# Changes to an antibody Fv against a peptidylprolyl isomerase

The target is a peptidylprolyl isomerase from Oceanospirillaceae: MSTIALHHILLKSPLLADDVMKELSLGADFGEMAAEYSACPSAKHQGFAGYHHSDQLPANLLEALYSHEQDSPYCGPVKTGFGFHIIKVVDKPERPMLVDE

The starting Fv, with heavy chain (HC) and light chain (LC) each numbered sequentially: VH: QVQLVQSGAEVKKPGASVKVSCETSGYTFTGINNSWVRQAPGHGLEWMGWIIVENGETNYAQKLQGRVTMTTDTSTSTAYMELRSLRSDDTAVYYCARGNFFPYYLIYWGQGTLVTVSS VL: DIQMTQSPSSVSASVGDRVTITCRASQGVRGYLAWFQHKPGKAPKLLIYAADFLASGVPSRFSGSGSGTDFTLTISSLQPEDFATYYCQQLGSTTYTFGQGTRLEIK

Here is the predicted structure of the unmutated complex.
């Protein structure tokens, strides 16, 4: 369980999310892409959407962060009830150890 | 479930100050902006400002610059809004509000605090 | 601060009617616009965010549209519980101003 400084770009469509991911992979600045395309007002803050306890994130977003490989700073697109998220991974959260119950 | 519980109604004289509290439960207090919105009798909603709980960064409505201070106390999961140099037109219901992990859209609202400013 | 102007200031309508409320920003706010429903004695309720996303638990008869400076809230078939005051809020600048409100009254 950890606190995450969430940076994201929120997009309305999966097609736009794929296009933004491609631009990021080609070296586009995350903050500028957030300012240009994000549906979240965090766009005014280079995508910064606050600090969140890992247990309070949507499960599929958290799973994507846990499964994210270190070969890219960007995770996503991840679908939630709010749309499609591209996340800039600053501090990757550690997956909790599984416990037999 | 997320709950925002505000302090009780207050009656103040012109020139005084008021400090309204807003305690969060059911969600991590840190990491989400706390926003304050007021409504004077017969008027619409007025955005007052927000504070980022984690770092204390604030942003206030231009009309209120110099008279408002927003703070937090993470040990009690409580946000505060202080309005100074009160005038009769500061009579209003004051709301705290916040998002979830999607912080800038105001999803959760407190019950409101009536502040009456009268001679 | 960006000024938000709602039209009309009030509207009188019957159950089953389609109602359209507009909101105009003094500067472009892209799609950073929310709509709220507010009833006396209650806290405001978020209906629409990001101009056209429906908030959780909000009936599908509510919809939003627009971008830039001109935005619309539509209620496709009014229900008795929809009589309230409606507000837009822009989040396109560093200050997050509300419109002056539109009062929706029973005819």
């Amino acid at each position: 369980m950890s606190t995450i400084a969430l940076h994201h770009i929120l997009l309305k469509s999966p097609l736009l999310a794929d296009d933004v991911m491609k631009e990021l992979s080609l070296g586009a600045d995350f903050g500028e892409m957030a300012a240009e395309y994000s549906a979240c007002p965090s766009a005014k803050h280079q995508g910064f959407a606050g600090y969140h306890h890992s247990d309070q994130l949507p499960a599929n977003l958290l799973e994507a962060l846990y499964s994210h490989e270190q070969d890219s700073p960007y995770c996503g697109p991840v679908k939630t009830g709010f749309g499609f998220h591209i996340i800039k991974v600053v501090d990757k959260p550690e997956r909790p150890m599984l416990v037999d119950e | 479930q997320v709950q925002l519980v505000q302090s009780g109604a207050e009656v103040k004289k012109p020139g005084a100050s008021v400090k309204v509290s807003c305690e969060t439960s059911g969600y991590t207090f840190t990491g989400i902006n706390n926003s304050w919105v007021r409504q004077a009798p017969g008027h619409g909603l007025e955005w007052m400002g927000w504070i980022i709980v984690e770092n204390g960064e604030t942003n206030y409505a231009q009309k209120l610059q110099g008279r408002v201070t927003m703070t937090t106390d993470t040990s009690t999961s409580t946000a505060y809004m202080e309005l100074r140099s009160l005038r009769s037109d500061d009579t209003a219901v004051y709301y705290c509000a916040r998002g979830n992990f999607f912080p800038y859209y105001l999803i959760y609202w407190g019950q409101g605090t009536l502040v009456t400013v009268s001679s | 601060d960006i000024q938000m102007t709602q039209s009309p200031s009030s509207v009188s309508a019957s159950v089953g009617d389609r109602v359209t409320i507009t909101c105009r920003a003094s500067q472009g706010v892209r799609g950073y616009l929310a709509w709220f429903q507010h009833k006396p004695g209650k806290a405001p309720k978020l209906l629409i965010y990001a101009a056209d996303f429906l908030a959780s638990g909000v009936p599908s008869r509510f919809s939003g549209s627009g971008s830039g400076t001109d935005f619309t809230l539509t209620i496709s078939s009014l229900q008795p519980e929809d009589f309230a005051t409606y507000y837009c809020q822009q989040l396109g600048s560093t200050t997050y101003t509300f419109g002056q409100g539109t009062r929706l009254e029973i005819k």

Every structure and every effect on binding here is computed rather than measured.

## HC Tyr105→Val + LC Tyr32→Ser

What happens when two tyrosines become smaller residues?

Predicted affinity falls, so the starting design remains the running best. HC Tyr105 hydrogen-bonds to the backbone of target Ala39 and rests on Pro41, while LC Tyr32 bonds to the backbone of target Ser38 and covers Ala39 and Cys40. The shorter replacements probably cannot reach this loop as well, but the variant has no reliable pose, and neither change is tested alone.

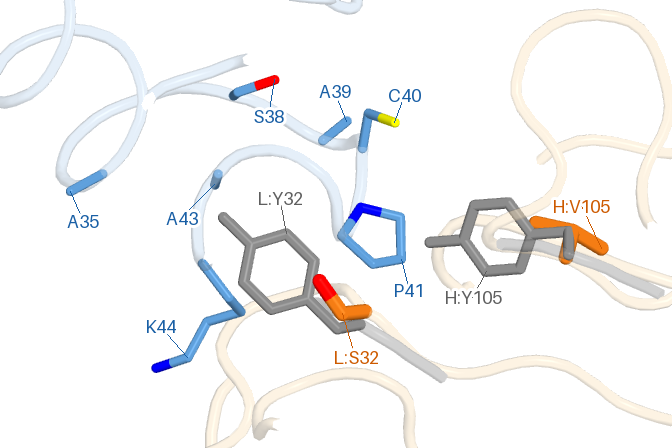
HC Tyr105→Val + LC Tyr32→Ser overlaid on the earlier pose near target Ser38 to Pro41, with old side chains gray, new ones orange and target residues blue. Throughout, dashed lines are the polar contacts of just the one model drawn; a bond that most other predictions lack is treated as absent in the text.

## HC Phe102→Leu

How does leucine compare with phenylalanine here?

It outperforms the ring in silico and joins the running best. HC Phe102 lies against target His8, Leu10, Cys40 and Phe82, and leucine keeps all but His8. Nearby, LC Phe53 gains contact with target Ala39, although LC Gly92 loses its backbone hydrogen bond to target Lys44. A smaller, branched side chain may fit this largely nonpolar patch more comfortably.

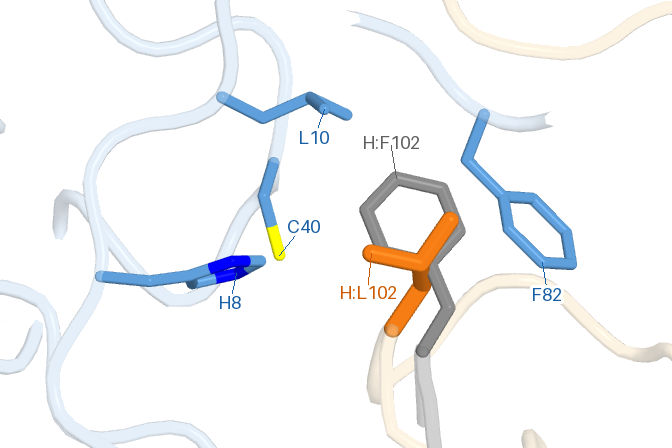
HC Phe102→Leu beside target His8, Leu10, Cys40 and Phe82.

## HC Pro103→Phe

What if the neighboring proline becomes aromatic?

The change is predicted to be harmful and is dropped. HC Pro103 touches target Cys40 and Ala49, whereas phenylalanine touches only Ala49. HC Thr28 also loses its hydrogen bonds to target His53, and HC Leu102 leaves target Leu10. Proline restricts the backbone, so it may hold CDR-H3 in a shape that seats other residues.

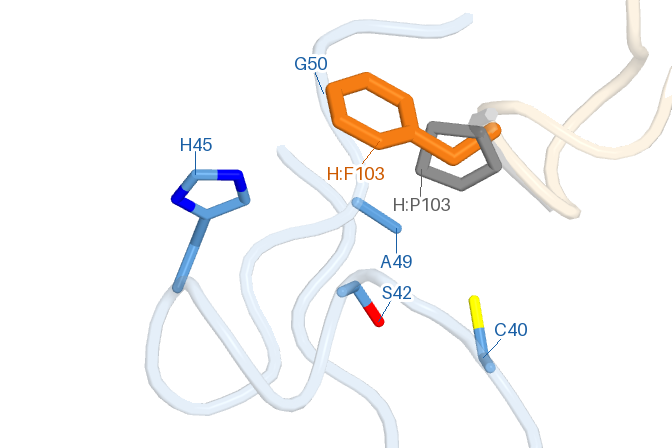
HC Pro103→Phe near target Cys40, His45 and Ala49.

## HC Tyr104→His

Can histidine stand in for this tyrosine?

Predicted affinity falls sharply, and tyrosine stays. HC Tyr104 rests against target Pro41 and His45 and hydrogen-bonds to the latter. Histidine is shorter and places its polar atoms differently, but this variant cannot be positioned with confidence, so the cause is uncertain.

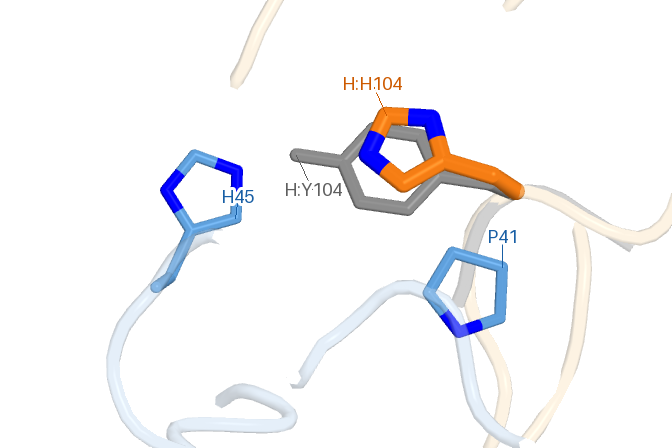
HC Tyr104→His overlaid on the earlier pose beside target Pro41 and His45.

## LC Asp52→Glu

Does the length of this acidic side chain matter?

The change is predicted to be harmless but offers no clear gain, so aspartate stays. Both acids lie against target Lys12 and form a salt bridge with it, though in the variant LC Phe53 loses contact with target Ala39. The flexible lysine can probably accommodate either length.

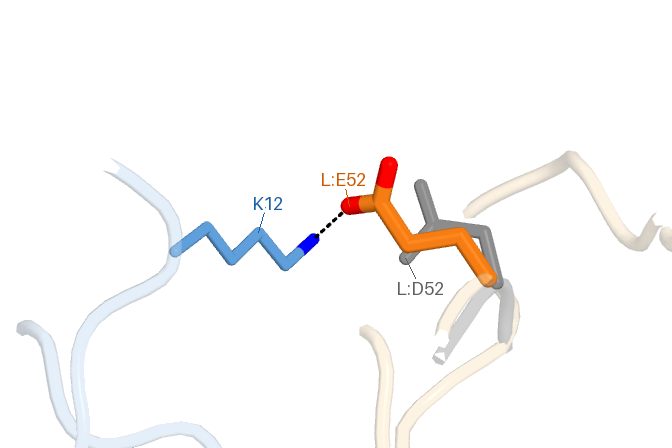
LC Asp52→Glu beside target Lys12.

## LC Asp52→Leu + LC Gly92→Tyr

What comes of removing that charge while enlarging a glycine?

The pair is expected to reduce affinity greatly and is discarded. Leucine cannot reproduce the salt bridge from LC Asp52 to target Lys12, and tyrosine adds bulk where LC Gly92 only grazes target Lys44. Either could matter, and no dependable pose emerges to tell them apart.

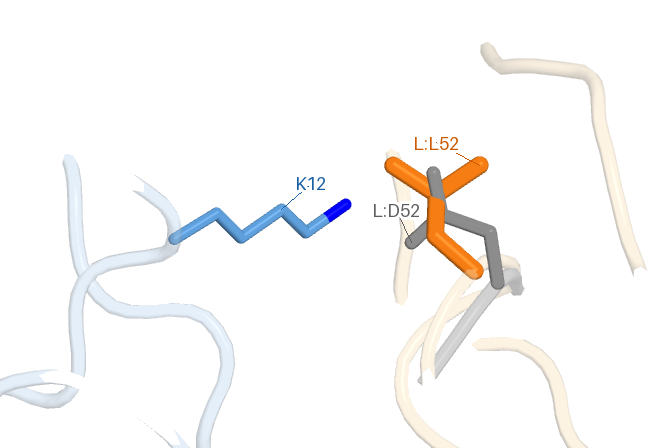
LC Asp52→Leu with target Lys12.

## HC Phe101→Gly

What if this side chain is removed altogether?

The variant underperforms badly in silico, and phenylalanine is retained. HC Phe101 nestles among target Leu6, His52, Leu57, Pro58, Phe82 and His85, whose rings and aliphatic groups suit a large hydrophobic partner. Glycine would presumably leave that space empty and loosen the loop, although the variant's placement is unresolved.

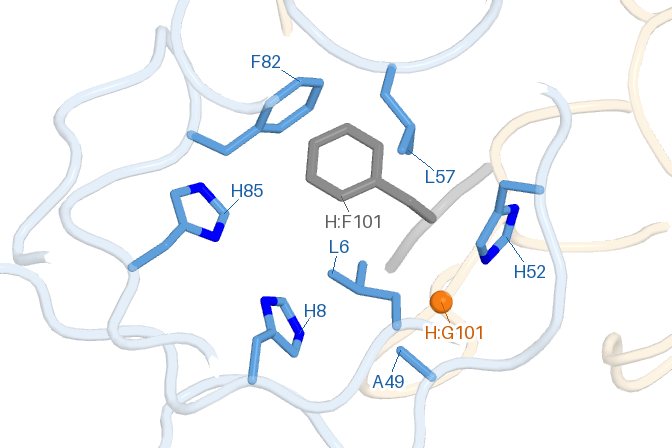
HC Phe101→Gly overlaid on the earlier pose among target Leu6, His52, Leu57, Phe82 and His85.

## HC Ile52→Pro

How does a proline fare in CDR-H2?

Predicted affinity rises, and the change is carried forward. HC Ile52 only brushes target His45, and proline makes no lasting contact with the target. HC Glu54 gains contact with target Phe48, while hydrogen bonds from HC Gly26 to target Gln56 and from HC Thr28 to the backbone of target His53 disappear. These contacts do not explain the gain, which may come from a change in loop shape.

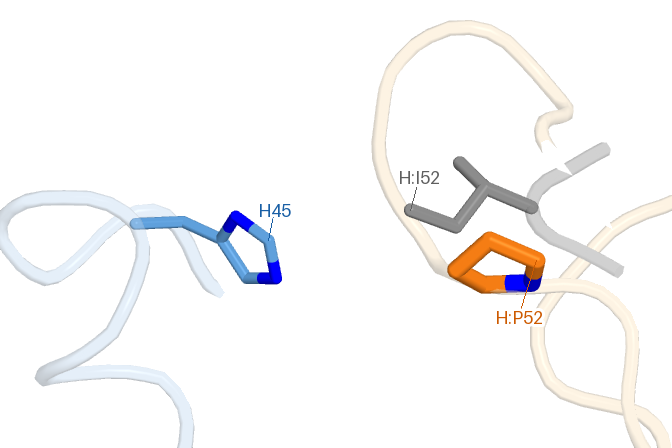
HC Ile52→Pro near target His45.

## HC Tyr104→Arg + LC Tyr49→Gln

What do arginine and glutamine do in place of these tyrosines?

Together they are predicted to be very harmful, and neither is kept. In the running best, HC Tyr104 contacts target Pro41, Ser42 and His45, and the framework residue LC Tyr49 leans on target Phe82 and hydrogen-bonds to its backbone. The variant docks differently, with HC Arg104 forming a salt bridge to target Asp19 and LC Gln49 just reaching target Tyr37. A new salt bridge need not compensate for losing the original arrangement.

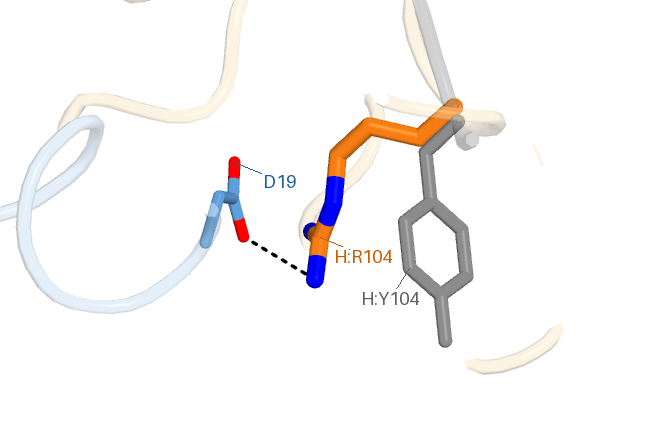
HC Tyr104→Arg near target Asp19, with the old binder overlaid on the new pose.

## HC Pro103→Tyr + LC Tyr32→Leu

What if one chain gains a tyrosine and the other gives one up?

Predicted affinity drops steeply, leaving the running best unchanged. HC Pro103 sits on target Ala49, and LC Tyr32 bonds to the backbone of target Ser38 while covering Ala39 and Pro41. A leucine side chain cannot make that bond, and losing proline may relax CDR-H3. Both remain guesses, since the variant yields no trustworthy pose.

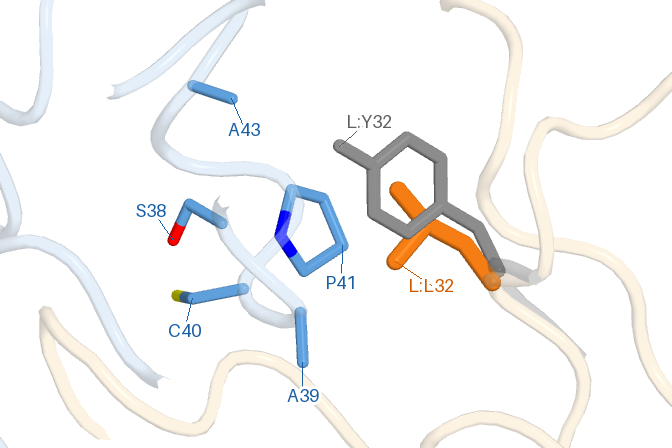
LC Tyr32→Leu overlaid on the earlier pose beside target Ser38 to Pro41.

## HC Tyr104→Leu + LC Ala50→Met

How do two flexible, nonpolar side chains perform here?

They underperform in silico and are set aside. HC Leu104 keeps tyrosine's contact with target Pro41 but loses Ser42 and the hydrogen bond to His45. LC Ala50 touches target Ala39, whereas methionine reaches target Leu10 and Lys12 and bonds to Lys12 through its backbone. Meanwhile, HC Tyr105 and LC Tyr49 lose their hydrogen bonds to the target's backbone, which may outweigh the new contacts.

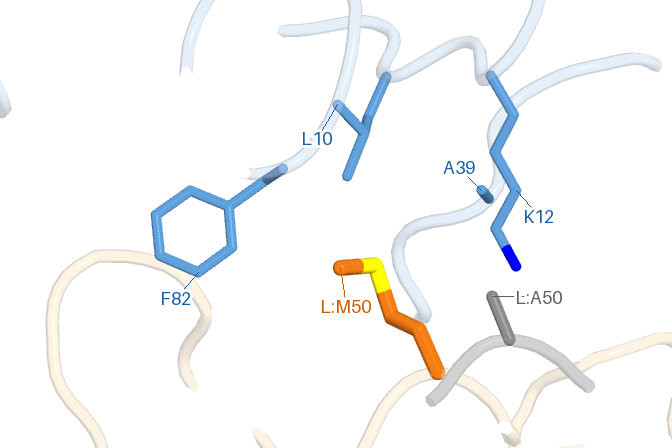
LC Ala50→Met among target Leu10, Lys12, Ala39 and Phe82.

## LC Tyr32→His

What does a smaller ring do at this CDR-L1 position?

It is expected to reduce affinity, so tyrosine remains. LC His32 still touches target Ala39 but gives up Pro41 and the hydrogen bond to the Ser38 backbone. LC Ser93 also loses its backbone bond to target Lys44. Histidine may be too short to span this loop as tyrosine does.

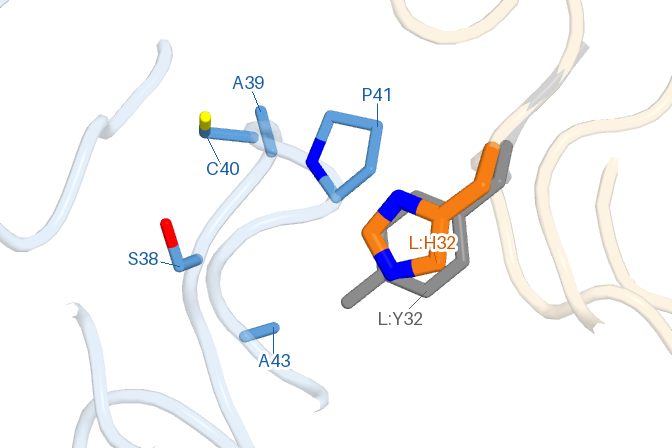
LC Tyr32→His beside target Ser38, Ala39 and Pro41.

## LC Tyr32→Lys

And what about a long, flexible hydrogen-bond donor?

Lysine is also predicted to be harmful and is not adopted. It preserves the bond to target Ser38 and the contacts with Ala39 and Pro41, and adds Cys40. LC Arg30 gains a salt bridge to target Glu36, while LC Leu91 loses a backbone bond to target Lys44. The contacts give no clear explanation, but tyrosine's rigid ring may be less costly to hold in place.

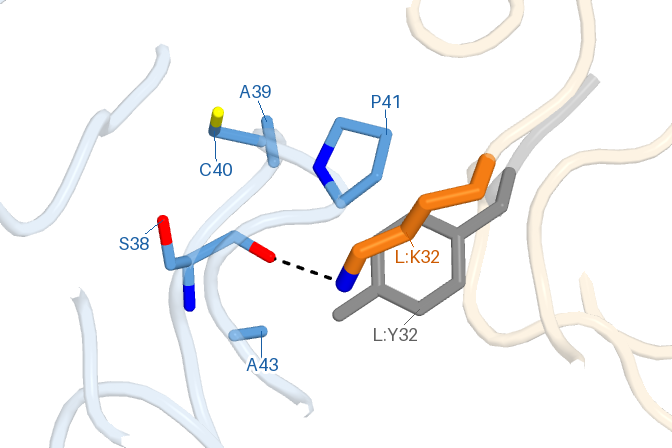
LC Tyr32→Lys beside target Ser38, Ala39, Cys40 and Pro41.

## LC Asp52→His + LC Phe53→Ile

What happens when these CDR-L2 neighbors change together?

Predicted affinity falls a long way, and both are discarded. LC His52 still touches target Lys12, but a hydrogen bond replaces the salt bridge. LC Phe53 spreads across target Leu11, Lys12, Ala39 and Phe82, whereas isoleucine only skims Phe82. Lost charge pairing and lost packing may both contribute.

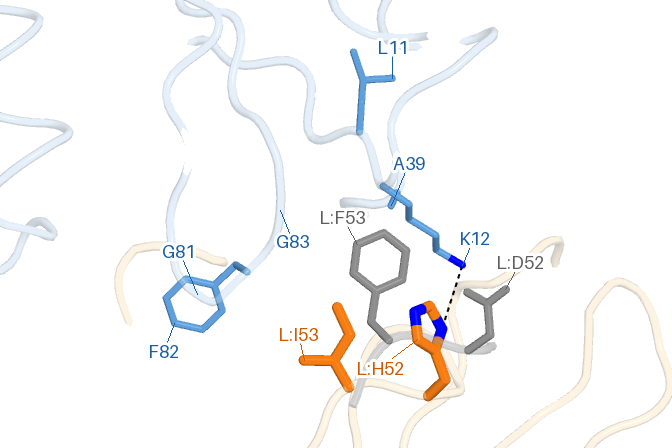
LC Asp52→His + LC Phe53→Ile near target Leu11, Lys12, Ala39 and Phe82.

## HC Leu102→Ser

What if this position becomes smaller still, and polar?

The variant underperforms by a wide margin in silico, so leucine stays. HC Leu102 presses against target Leu10 and Phe82, while serine makes only faint contact with target Cys40. LC Ala50 and LC Phe53 also lose target Ala39. Taken with the phenylalanine result, this suggests that the patch favors a medium-sized hydrophobic group.

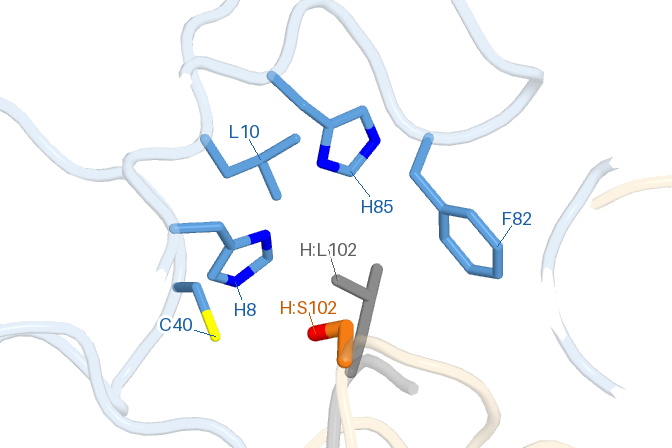
HC Leu102→Ser among target Leu10, Cys40 and Phe82.

## HC Glu54→Ser + HC Tyr104→Asp

What follows from removing an acid in CDR-H2 and adding one in CDR-H3?

The pair is expected to enhance affinity, and the variant becomes the running best. HC Ser54 touches target His45, where glutamate touched target Phe48. HC Asp104 keeps target Pro41 but lacks tyrosine's contact with Ser42 and its bond to His45. An acid might suit the loop carrying target Lys44 and His45, but it forms no salt bridge. The contacts leave the gain unexplained, and neither change can be credited alone.

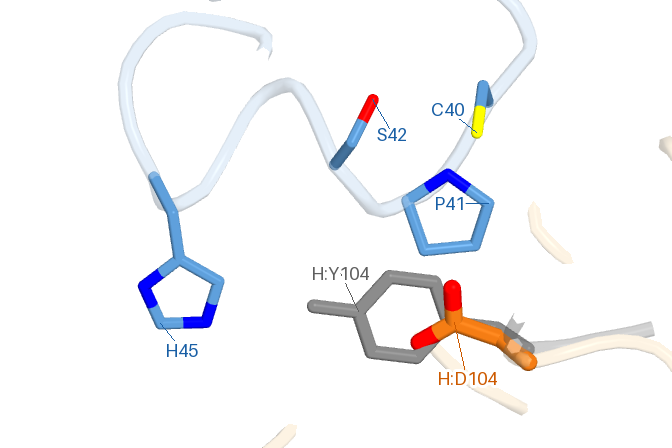
HC Tyr104→Asp beside target Pro41, Ser42 and His45.

## HC Asp104→Phe

How does a ring compare with the new aspartate?

It is predicted to be strongly harmful, and aspartate is kept. HC Phe104 touches target Cys40 and Ser42 as well as Pro41. However, HC Val53 loses target Gly50, HC Ser54 loses target His45, and LC Tyr96 loses its hydrogen bond to target Lys44. The extra local packing seems to come at the expense of neighboring loops.

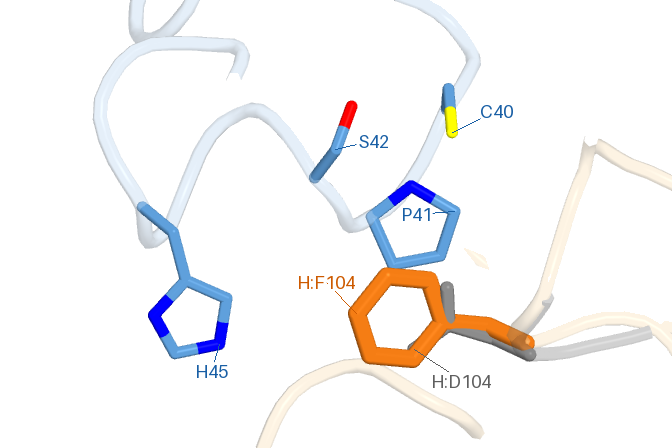
HC Asp104→Phe beside target Cys40, Pro41, Ser42 and His45.

## LC Tyr32→His in the new background

Does histidine behave differently now that the heavy chain has changed?

Predicted affinity falls again, and tyrosine stays. LC His32 holds target Ala39 and Pro41 this time, but loses Cys40 and the bond to the Ser38 backbone. LC Ser93 again loses its bond to target Lys44. The repetition suggests that the preference for tyrosine holds in both backgrounds.

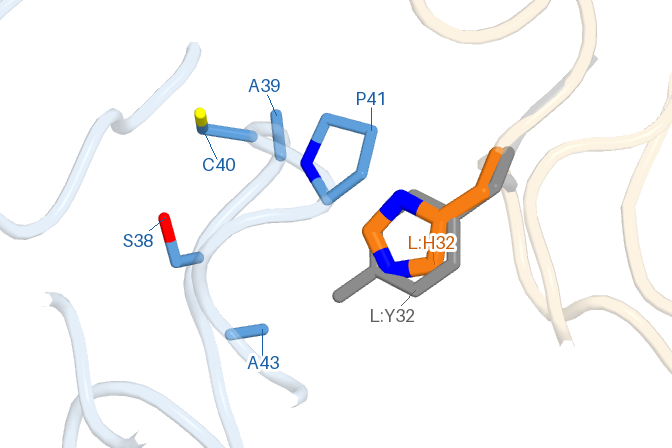
LC Tyr32→His near target Ser38, Ala39, Cys40 and Pro41.

## The resulting design

Which design comes out ahead overall?

It carries HC Ile52→Pro + HC Glu54→Ser + HC Phe102→Leu + HC Tyr104→Asp, with the light chain unchanged. It far outperforms the start in silico, though its interface is predicted with only moderate confidence.

Its sequence is: VH: QVQLVQSGAEVKKPGASVKVSCETSGYTFTGINNSWVRQAPGHGLEWMGWIPVSNGETNYAQKLQGRVTMTTDTSTSTAYMELRSLRSDDTAVYYCARGNFLPDYLIYWGQGTLVTVSS VL: DIQMTQSPSSVSASVGDRVTITCRASQGVRGYLAWFQHKPGKAPKLLIYAADFLASGVPSRFSGSGSGTDFTLTISSLQPEDFATYYCQQLGSTTYTFGQGTRLEIK

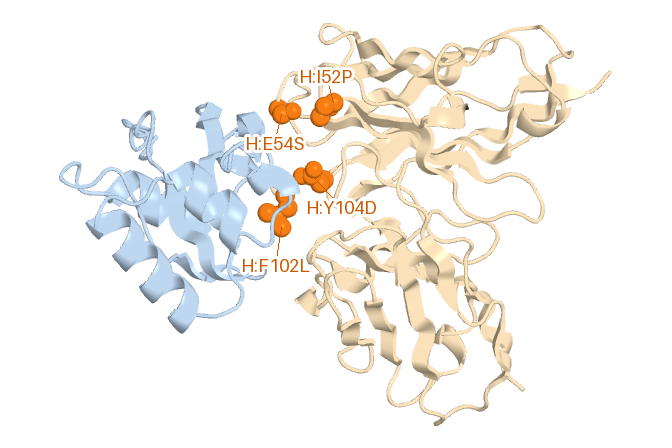
The whole final complex, with the target pale blue, the binder pale orange and the side chains that differ from the start as orange spheres.

## What the target wants from a binder

Which features do the predictions favor?

They favor a hydrophobic center, with a large ring at HC 101 among target Leu6, Leu57, Phe82 and His85, and a medium-sized nonpolar residue at HC 102 against target Leu10 and Phe82. Along the target loop from Ser38 to Pro41, they favor tyrosine at LC 32 and probably HC 105, combining packing with hydrogen bonds to the backbone. Near target Lys12, either acid serves at LC 52, beside an aromatic LC 53. Proline is preferred at HC 52 and HC 103, perhaps for loop shape, as is aspartate at HC 104 together with serine at HC 54.

What do they argue against?

They disfavor stripping HC 101 of its side chain, making HC 102 small and polar, putting an aromatic residue at HC 103, placing histidine or phenylalanine at HC 104, and replacing LC Tyr32. Removing the charge at LC 52 or the rings at LC 49, LC 53 and HC 105 also looks unfavorable, though that evidence comes only from paired changes. Added contact at one residue is a poor guide to predicted affinity, especially when hydrogen bonds are lost elsewhere.